# Designing a minibinder against a MarR family protein

Our target is a MarR family protein from Actinomycetes, or possibly one domain of it. MarR proteins are best known as regulators of transcription.

The target's sequence is: MIAFGTQLVGRTEKALNALLLQELAGTGLDEHRWIALTLTTAGGDDVTGRIARALRVDRATATARLAELAASGLVRIDGPEMVATPRGVALRDRIVAAIGRITADLWGDLPADDLAVAGDVLRTVLSRAEVALAAR

We start from this 94-residue helical minibinder: SEDEEIDSMSDEELIMRLVRAAFELRDRAAEEGDEEASDEAQEVLPEVIAFAVKWAESSGDLSELKEILRELSSDDSNPRAAVRSVRRLLRRLR

The predicted pose of the binder on its target:
Amino acid sequence: MIAFGTQLVGRTEKALNALLLQELAGTGLDEHRWIALTLTTAGGDDVTGRIARALRVDRATATARLAELAASGLVRIDGPEMVATPRGVALRDRIVAAIGRITADLWGDLPADDLAVAGDVLRTVLSRAEVALAAR
Amino acid sequence: SEDEEIDSMSDEELIMRLVRAAFELRDRAAEEGDEEASDEAQEVLPEVIAFAVKWAESSGDLSELKEILRELSSDDSNPRAAVRSVRRLLRRLR
Repeated sequence: MIAFGTQLVGRTEKALNALLLQELAGTGLDEHRWIALTLTTAGGDDVTGRIARALRVDRATATARLAELAASGLVRIDGPEMVATPRGVALRDRIVAAIGRITADLWGDLPADDLAVAGDVLRTVLSRAEVALAAR
Repeated sequence: SEDEEIDSMSDEELIMRLVRAAFELRDRAAEEGDEEASDEAQEVLPEVIAFAVKWAESSGDLSELKEILRELSSDDSNPRAAVRSVRRLLRRLR
């Protein structure tokens, strides 16, 4: 049995991420195109720049992800920008719903007090880790 | 000139222009009623984008992307010929 700590949290995160990637595999999207579609659907100014920052890539690479979504009919050119098509919005919404069902299955029957305690612990550790990273 | 404009494009602008030109070629083929050219343009669009993506992710020479853009943007007004030219170019560059 793995004691609660960094190793258990890391294995849990990897398992949860694998479930997300499994849902994406049926859609034809990888994680980067999923993030690009999500940000494009949200809209707003400079979608390309926000994608670049989210993925930690340059603007040309973010534009390449948008071009891939355009080839799939999930976004379209609207003047100087890309916007999500109705198919793109529908796909994003289906993935969000699927993620929501997985989350409910994994977490939904756990006692609220247990979840609150775990959340407080993880927020504390995350805050300390962020401070330690900033000091380096 | 158009050649000077293409030569000065950033990678981001070049990718966007390739996407736009590919969709416009498909639309021109449809407007002319050439169903075969329209179908071929639809097949070429993903290949053009896949090629552009690979170049955006590597330190390759941009001249190939610019050449594709010139072919997609040709003023010849013959969508069938333009699609065929781009497909031949993509095969050579692989």

The site centres on a helical stretch of the target, from R59 to A71, where alanines lie among charged residues and threonines. Beside it runs a strand-and-loop segment, from I77 to M82. The binder meets this surface with its second and third helices.

Every structure and outcome we discuss is a computed prediction, presumably a reasonable guess, and none is measured. Each candidate is built on the best design so far, the working design, and compared with it. Changes always refer to binder residues.

## E12M

We begin on the binder's second helix, where E12 lies against the target's R59 and T63 and forms a salt bridge with R59. The change to methionine is predicted to destabilize the complex severely.

The binder can no longer be placed on the target with confidence. Methionine has the reach but no charge, so the missing salt bridge is the likely cause. We keep the starting design.

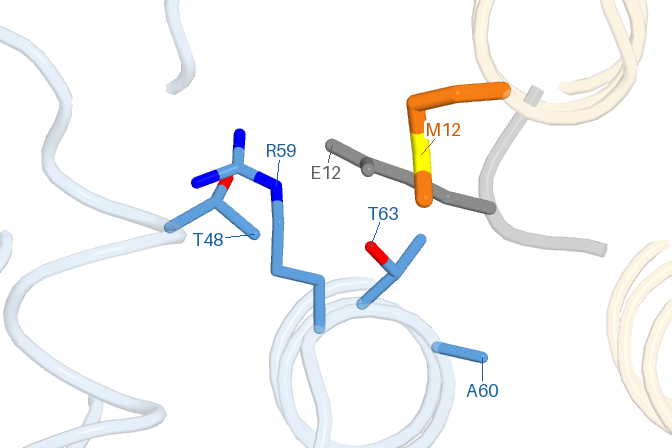
E12M near the target's R59 and T63, with the old side chain in gray, the new one in orange and target residues in blue. These views use one predicted model apiece and draw its polar contacts as dashes; a bond that most other predictions lack is treated as absent in the text.

## E12Q/F23M

Here E12, the partner of the target's R59, becomes glutamine, and F23, which rests on the target's A70, becomes methionine. The predicted outcome for binding is a steep decline.

No reliable arrangement emerges. Glutamine keeps glutamate's shape without its charge, which fits the salt bridge idea, but F23M may share the blame.

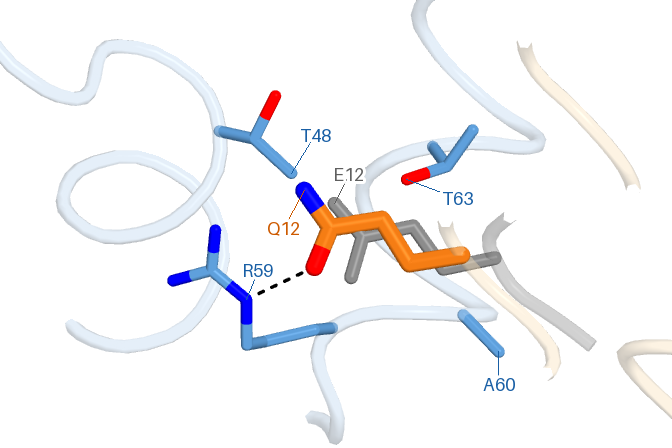
E12Q beside the target's R59, A60 and T63.

## E12A/R20N

Now we pair alanine at 12 with a change to R20, which touches the target's I77 and hydrogen-bonds to the backbone of G79. Predicted affinity goes down sharply.

The binder's position is again uncertain. Both new side chains are shorter and uncharged, and we cannot separate their effects here.

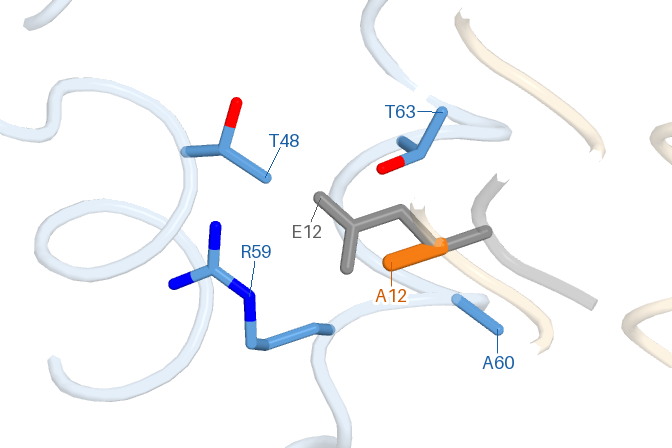
E12A with the target's R59, A60 and T63.

## V53Y

On the binder's third helix, V53 sits against the target's A64 and E68. With tyrosine there, the prediction is greatly reduced binding.

We get no dependable complex to inspect. A large ring probably cannot fit where valine lies close to the target's helix.

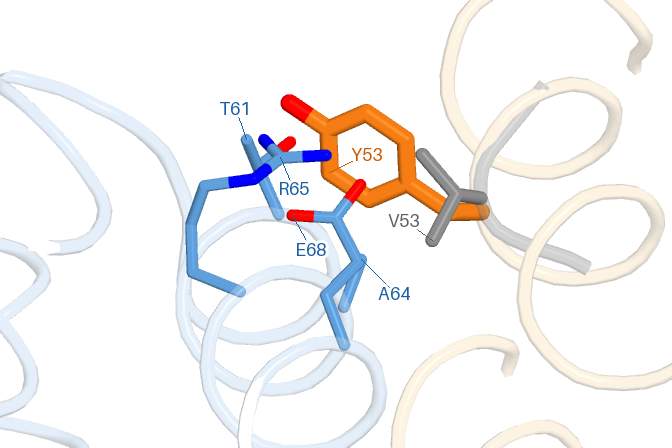
V53Y laid onto the earlier design's pose, near the target's A64, R65 and E68.

## E12A

This candidate trims E12 to alanine by itself, removing the side chain that meets the target's R59 and T63. The modelled complex is strongly destabilized.

The docking is unresolved, so E12A does that damage without any help from R20N. Long or short, an uncharged side chain has not replaced this glutamate, which suggests that the charge matters.

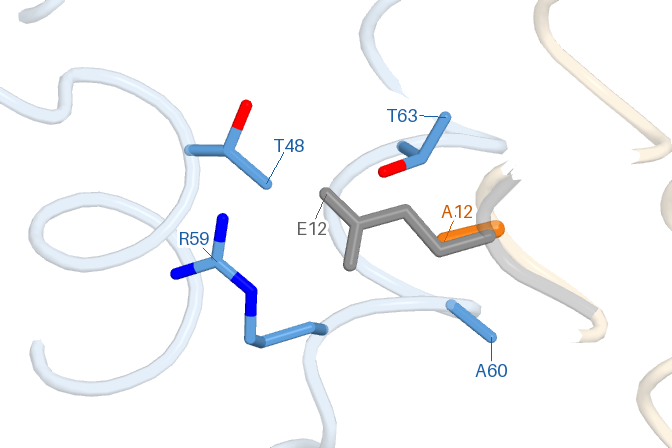
E12A laid onto the earlier design's pose, near the target's R59 and T63.

## F23Y

Next we add a hydroxyl to F23, the ring against the target's A70. The expected result for binding is a large decline.

The binder finds no convincing placement. Perhaps the hydroxyl makes the side chain too long, or is buried without a partner, but we have no contacts to settle it.

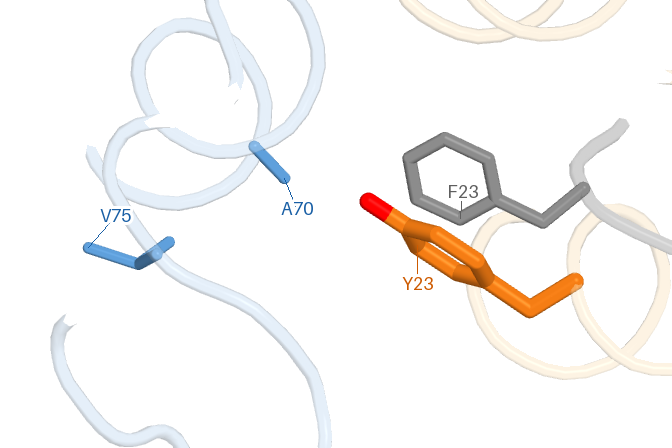
F23Y near the target's A70 and V75.

## M16F

M16, on the second helix, contacts the target's T63 and M82. When it becomes phenylalanine, predicted affinity goes up.

The ring gives up T63 and spreads over the target's I77, P80, E81 and M82. A broad, rigid side chain plausibly covers this largely nonpolar patch better than a flexible one. The binder's R20 loses its hydrogen bond to the target's G79, apparently an affordable cost. M16F enters the working design.

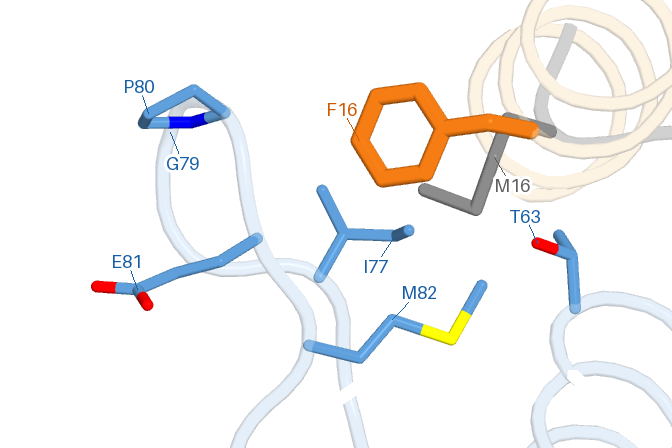
M16F among the target's T63, I77, P80, E81 and M82.

## I49V

In the working design, I49 on the third helix meets the target's A67, E68 and A71. We shorten it to valine, and the prediction calls for enhanced binding.

Valine touches the same residues, so the contacts alone do not explain the gain. A smaller side chain may simply sit more comfortably against these alanines. We carry I49V forward.

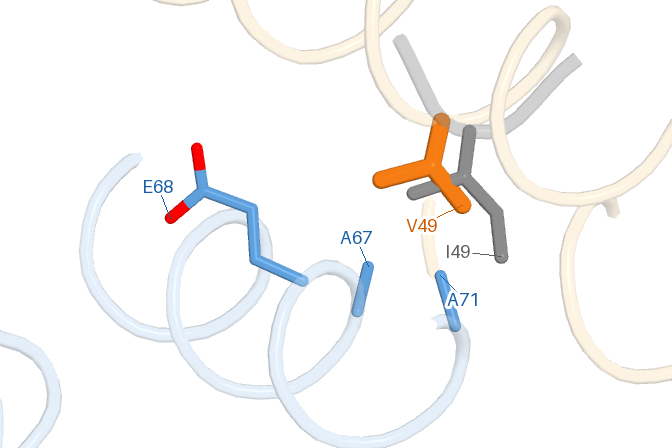
I49V facing the target's A67, E68 and A71.

## F16W/F23V

We enlarge F16, which covers the target's I77 and P80 through M82, and shrink F23, now touching A70 and I77. Together the changes are predicted to destabilize the complex badly.

There is no trustworthy pose. Tryptophan may be too bulky, valine may leave a gap, or both.

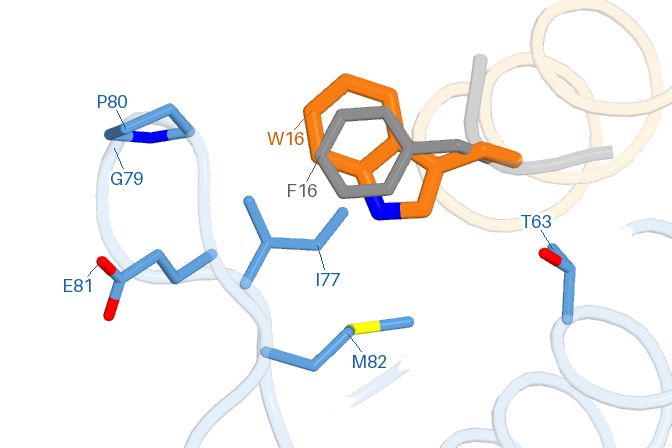
F16W near the target's I77, P80, E81 and M82.

## L45E

L45, on the third helix, leans on the target's A71. With glutamate in its place, the computed outcome is a major decline in binding.

The glutamate makes no lasting contact, and the binder's I15 loses the target's A64. An alanine's methyl group offers a charge nothing to pair with, so we probably forfeit a useful nonpolar contact.

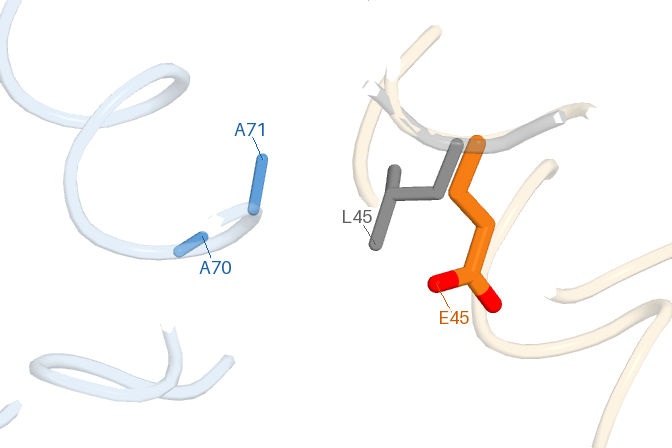
L45E beside the target's A70 and A71.

## I15V

I15, on the second helix, nestles among the target's A60, T63 and A64. We make it valine, and modelled affinity drops a long way.

Valine reaches only T63. The binder's F16 also loses the target's E81, although E12 picks up A60. The change that helps at 49 hurts here, probably because isoleucine needs its full length to reach the flanking alanines.

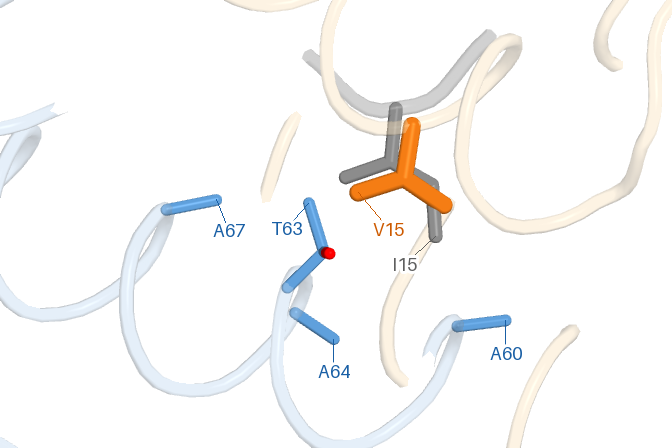
I15V with the target's A60, T63 and A64.

## D11A/V44L

D11, on the second helix, only grazes the target's A60, and V44, on the third, has no consistent contact. For this pair, the prediction is stronger binding.

Alanine still just brushes A60, and leucine stays clear of the target. Meanwhile the binder's V53 loses the target's A64, and its E57 loses a salt bridge to R65. These contacts do not account for the gain. Both new residues favor helices, which might steady the binder, but neither can take the credit alone. Both join the working design.

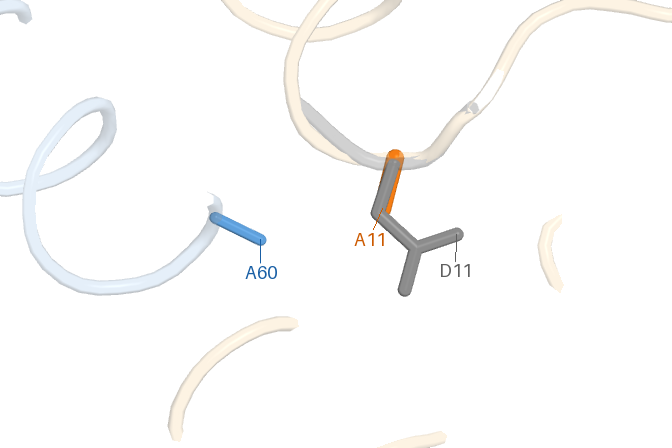
D11A near the target's A60.

## L45Y

We return to L45, against the target's A71, with tyrosine. This is expected to destabilize the complex.

Tyrosine does not hold the contact. The binder's I15 also slips off the target's A64, and F23 off I77, suggesting that the bulky ring disturbs how the binder sits.

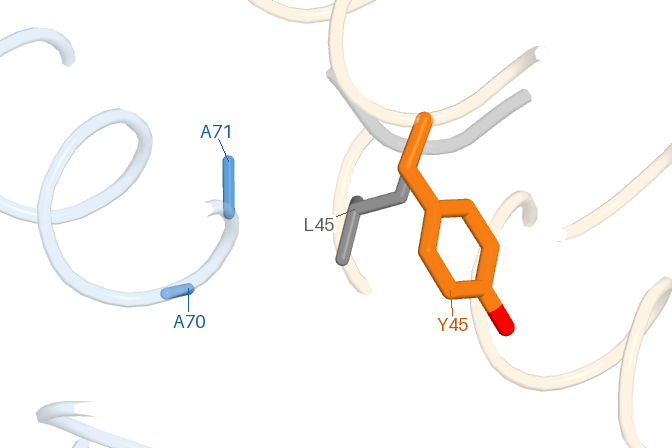
L45Y beside the target's A70 and A71.

## F23Q/P46K

F23 contacts the target's A70 and I77, while P46, on the third helix, scarcely reaches A71. We change both, and the predicted outcome is essentially no change in binding.

Glutamine leaves A70 but stays against I77 and hydrogen-bonds to its backbone. Lysine remains marginal, and the binder's Q42 gains a hydrogen bond to the backbone of the target's A71. These polar contacts may offset the lost ring, though the pairing leaves that uncertain. The working design stands.

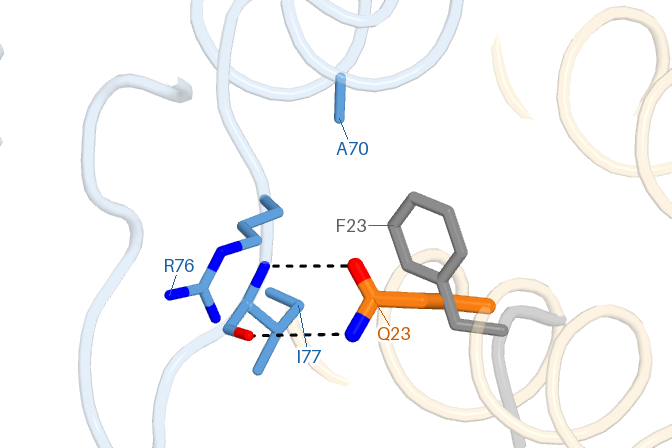
F23Q near the target's A70, R76 and I77.

## E67Q

The binder's E67, on its fourth helix, has no regular contact with the target. With glutamine there, predicted affinity holds roughly steady.

Glutamine makes no lasting contact either, so this charge seems to matter little to the interface. We leave the change behind.

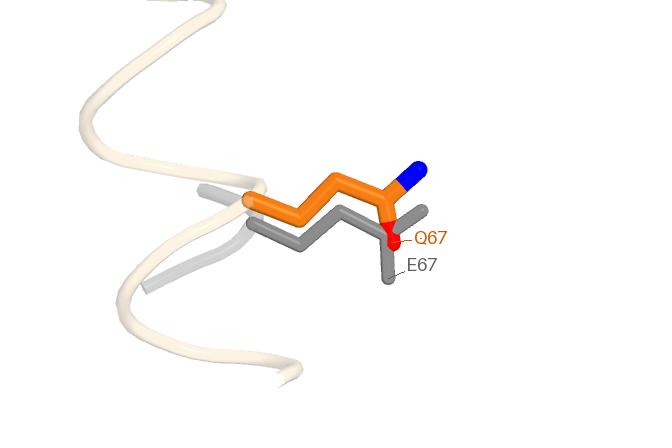
E67Q, with no target residue close enough to be drawn.

## V19M

V19, on the second helix, fits against the target's A67, I77 and M82. For methionine, the prediction is reduced binding.

Methionine keeps those partners and adds A70. The binder's V53 also regains the target's A64, and E57 its salt bridge to R65. But F16 loses the target's P80 and E81. The longer side chain may push that ring off its patch, at a cost the added contacts do not repay.

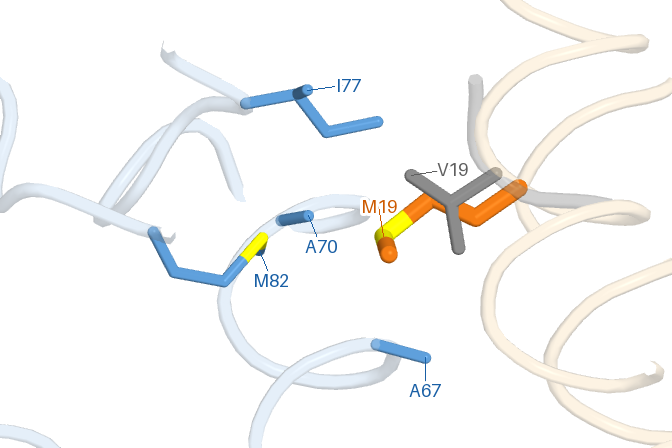
V19M among the target's A67, A70, I77 and M82.

## I15D/F16L

These binder neighbors face different patches: I15 meets the target's A60, T63 and A64, and F16 meets I77 and P80 through M82. Changing both is predicted to destabilize the complex heavily.

No clear binding arrangement remains. Aspartate brings charge to a mostly nonpolar spot and leucine removes the ring, so either could be responsible.

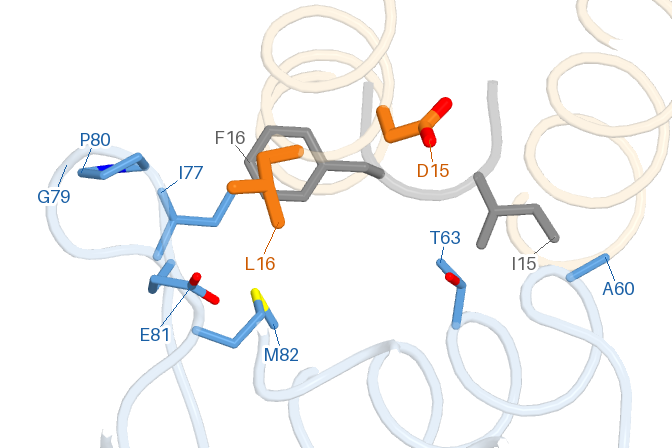
I15D/F16L with the target's A60, T63, I77, P80 and M82.

## L45V

This time L45, on the target's A71, becomes valine. Computed binding shows little change.

Valine keeps the A71 contact, though the binder's F23 loses the target's I77. Taken with glutamate and tyrosine, this suggests that a modest aliphatic side chain suits position 45. With no gain, we retain leucine.

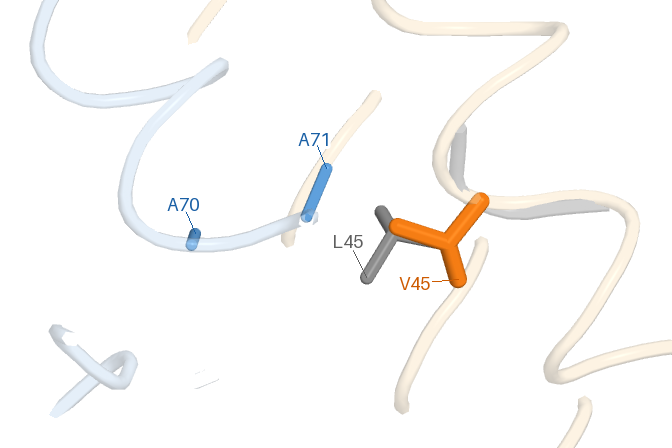
L45V beside the target's A70 and A71.

## I15R

We put arginine in place of I15, amid the target's A60, T63 and A64. Expected affinity falls steeply.

The binder has no credible placement. Arginine is long and charged, and the target's R59 is nearby, so crowding and repulsion are both plausible. Alongside valine and aspartate, this points to a close nonpolar fit at 15.

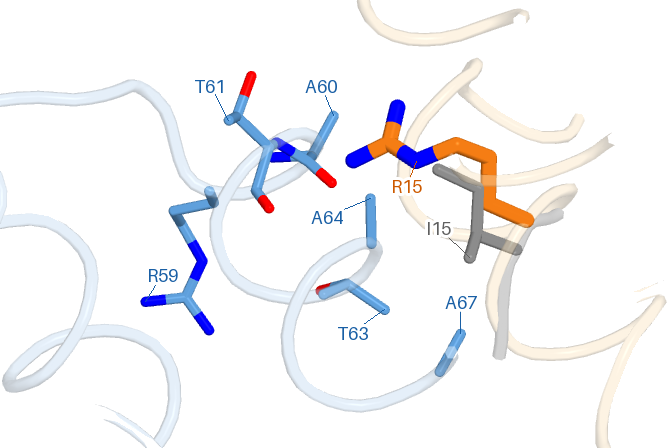
I15R laid onto the earlier design's pose, near the target's R59, A60, T63 and A64.

## What this target wants

Our best design carries D11A/M16F/V44L/I49V. It has a confidently modelled interface and is predicted to bind far better than the start.

Its sequence is: SEDEEIDSMSAEELIFRLVRAAFELRDRAAEEGDEEASDEAQELLPEVVAFAVKWAESSGDLSELKEILRELSSDDSNPRAAVRSVRRLLRRLR

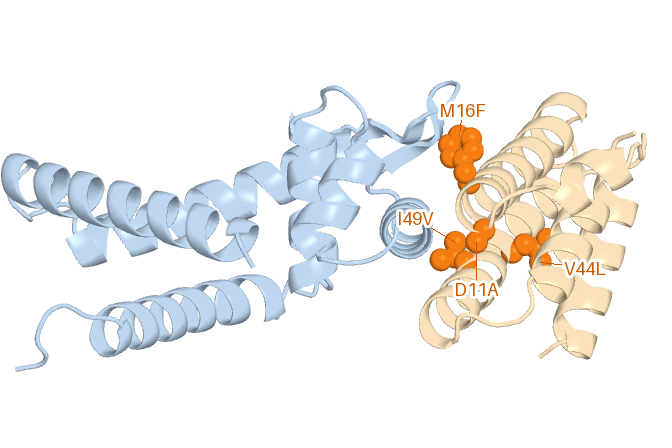
The whole final complex, with the target in pale blue, the binder in pale orange and side chains that differ from the start as orange spheres.

On the binder's second helix, the predictions favor glutamate at 12 to pair with the target's R59, isoleucine at 15 to span A60, T63 and A64, and phenylalanine at 16 to cover I77 and P80 through M82. A compact valine at 19 appears to leave that ring room. R20 and F23 both touch the target's I77, and glutamine is tolerated at 23, at least alongside P46K.

On the third helix, they favor modest aliphatic side chains: leucine or valine at 45 against the target's A71, valine at 49 against A67, E68 and A71, and valine at 53 against E68. The binder's W55 also meets the target's A60, though we never vary it. Alanine at 11 and leucine at 44 are favored as a pair, for reasons the contacts leave open.

The predictions argue against removing the charge at 12, shortening 15, placing charge at 15 or 45, lengthening 19, and putting tyrosine at 23, 45 or 53. The salt bridge to the target's R65 and the hydrogen bond to its G79 look dispensable. Above all, they favor the salt bridge to R59 and nonpolar side chains sized closely to each patch.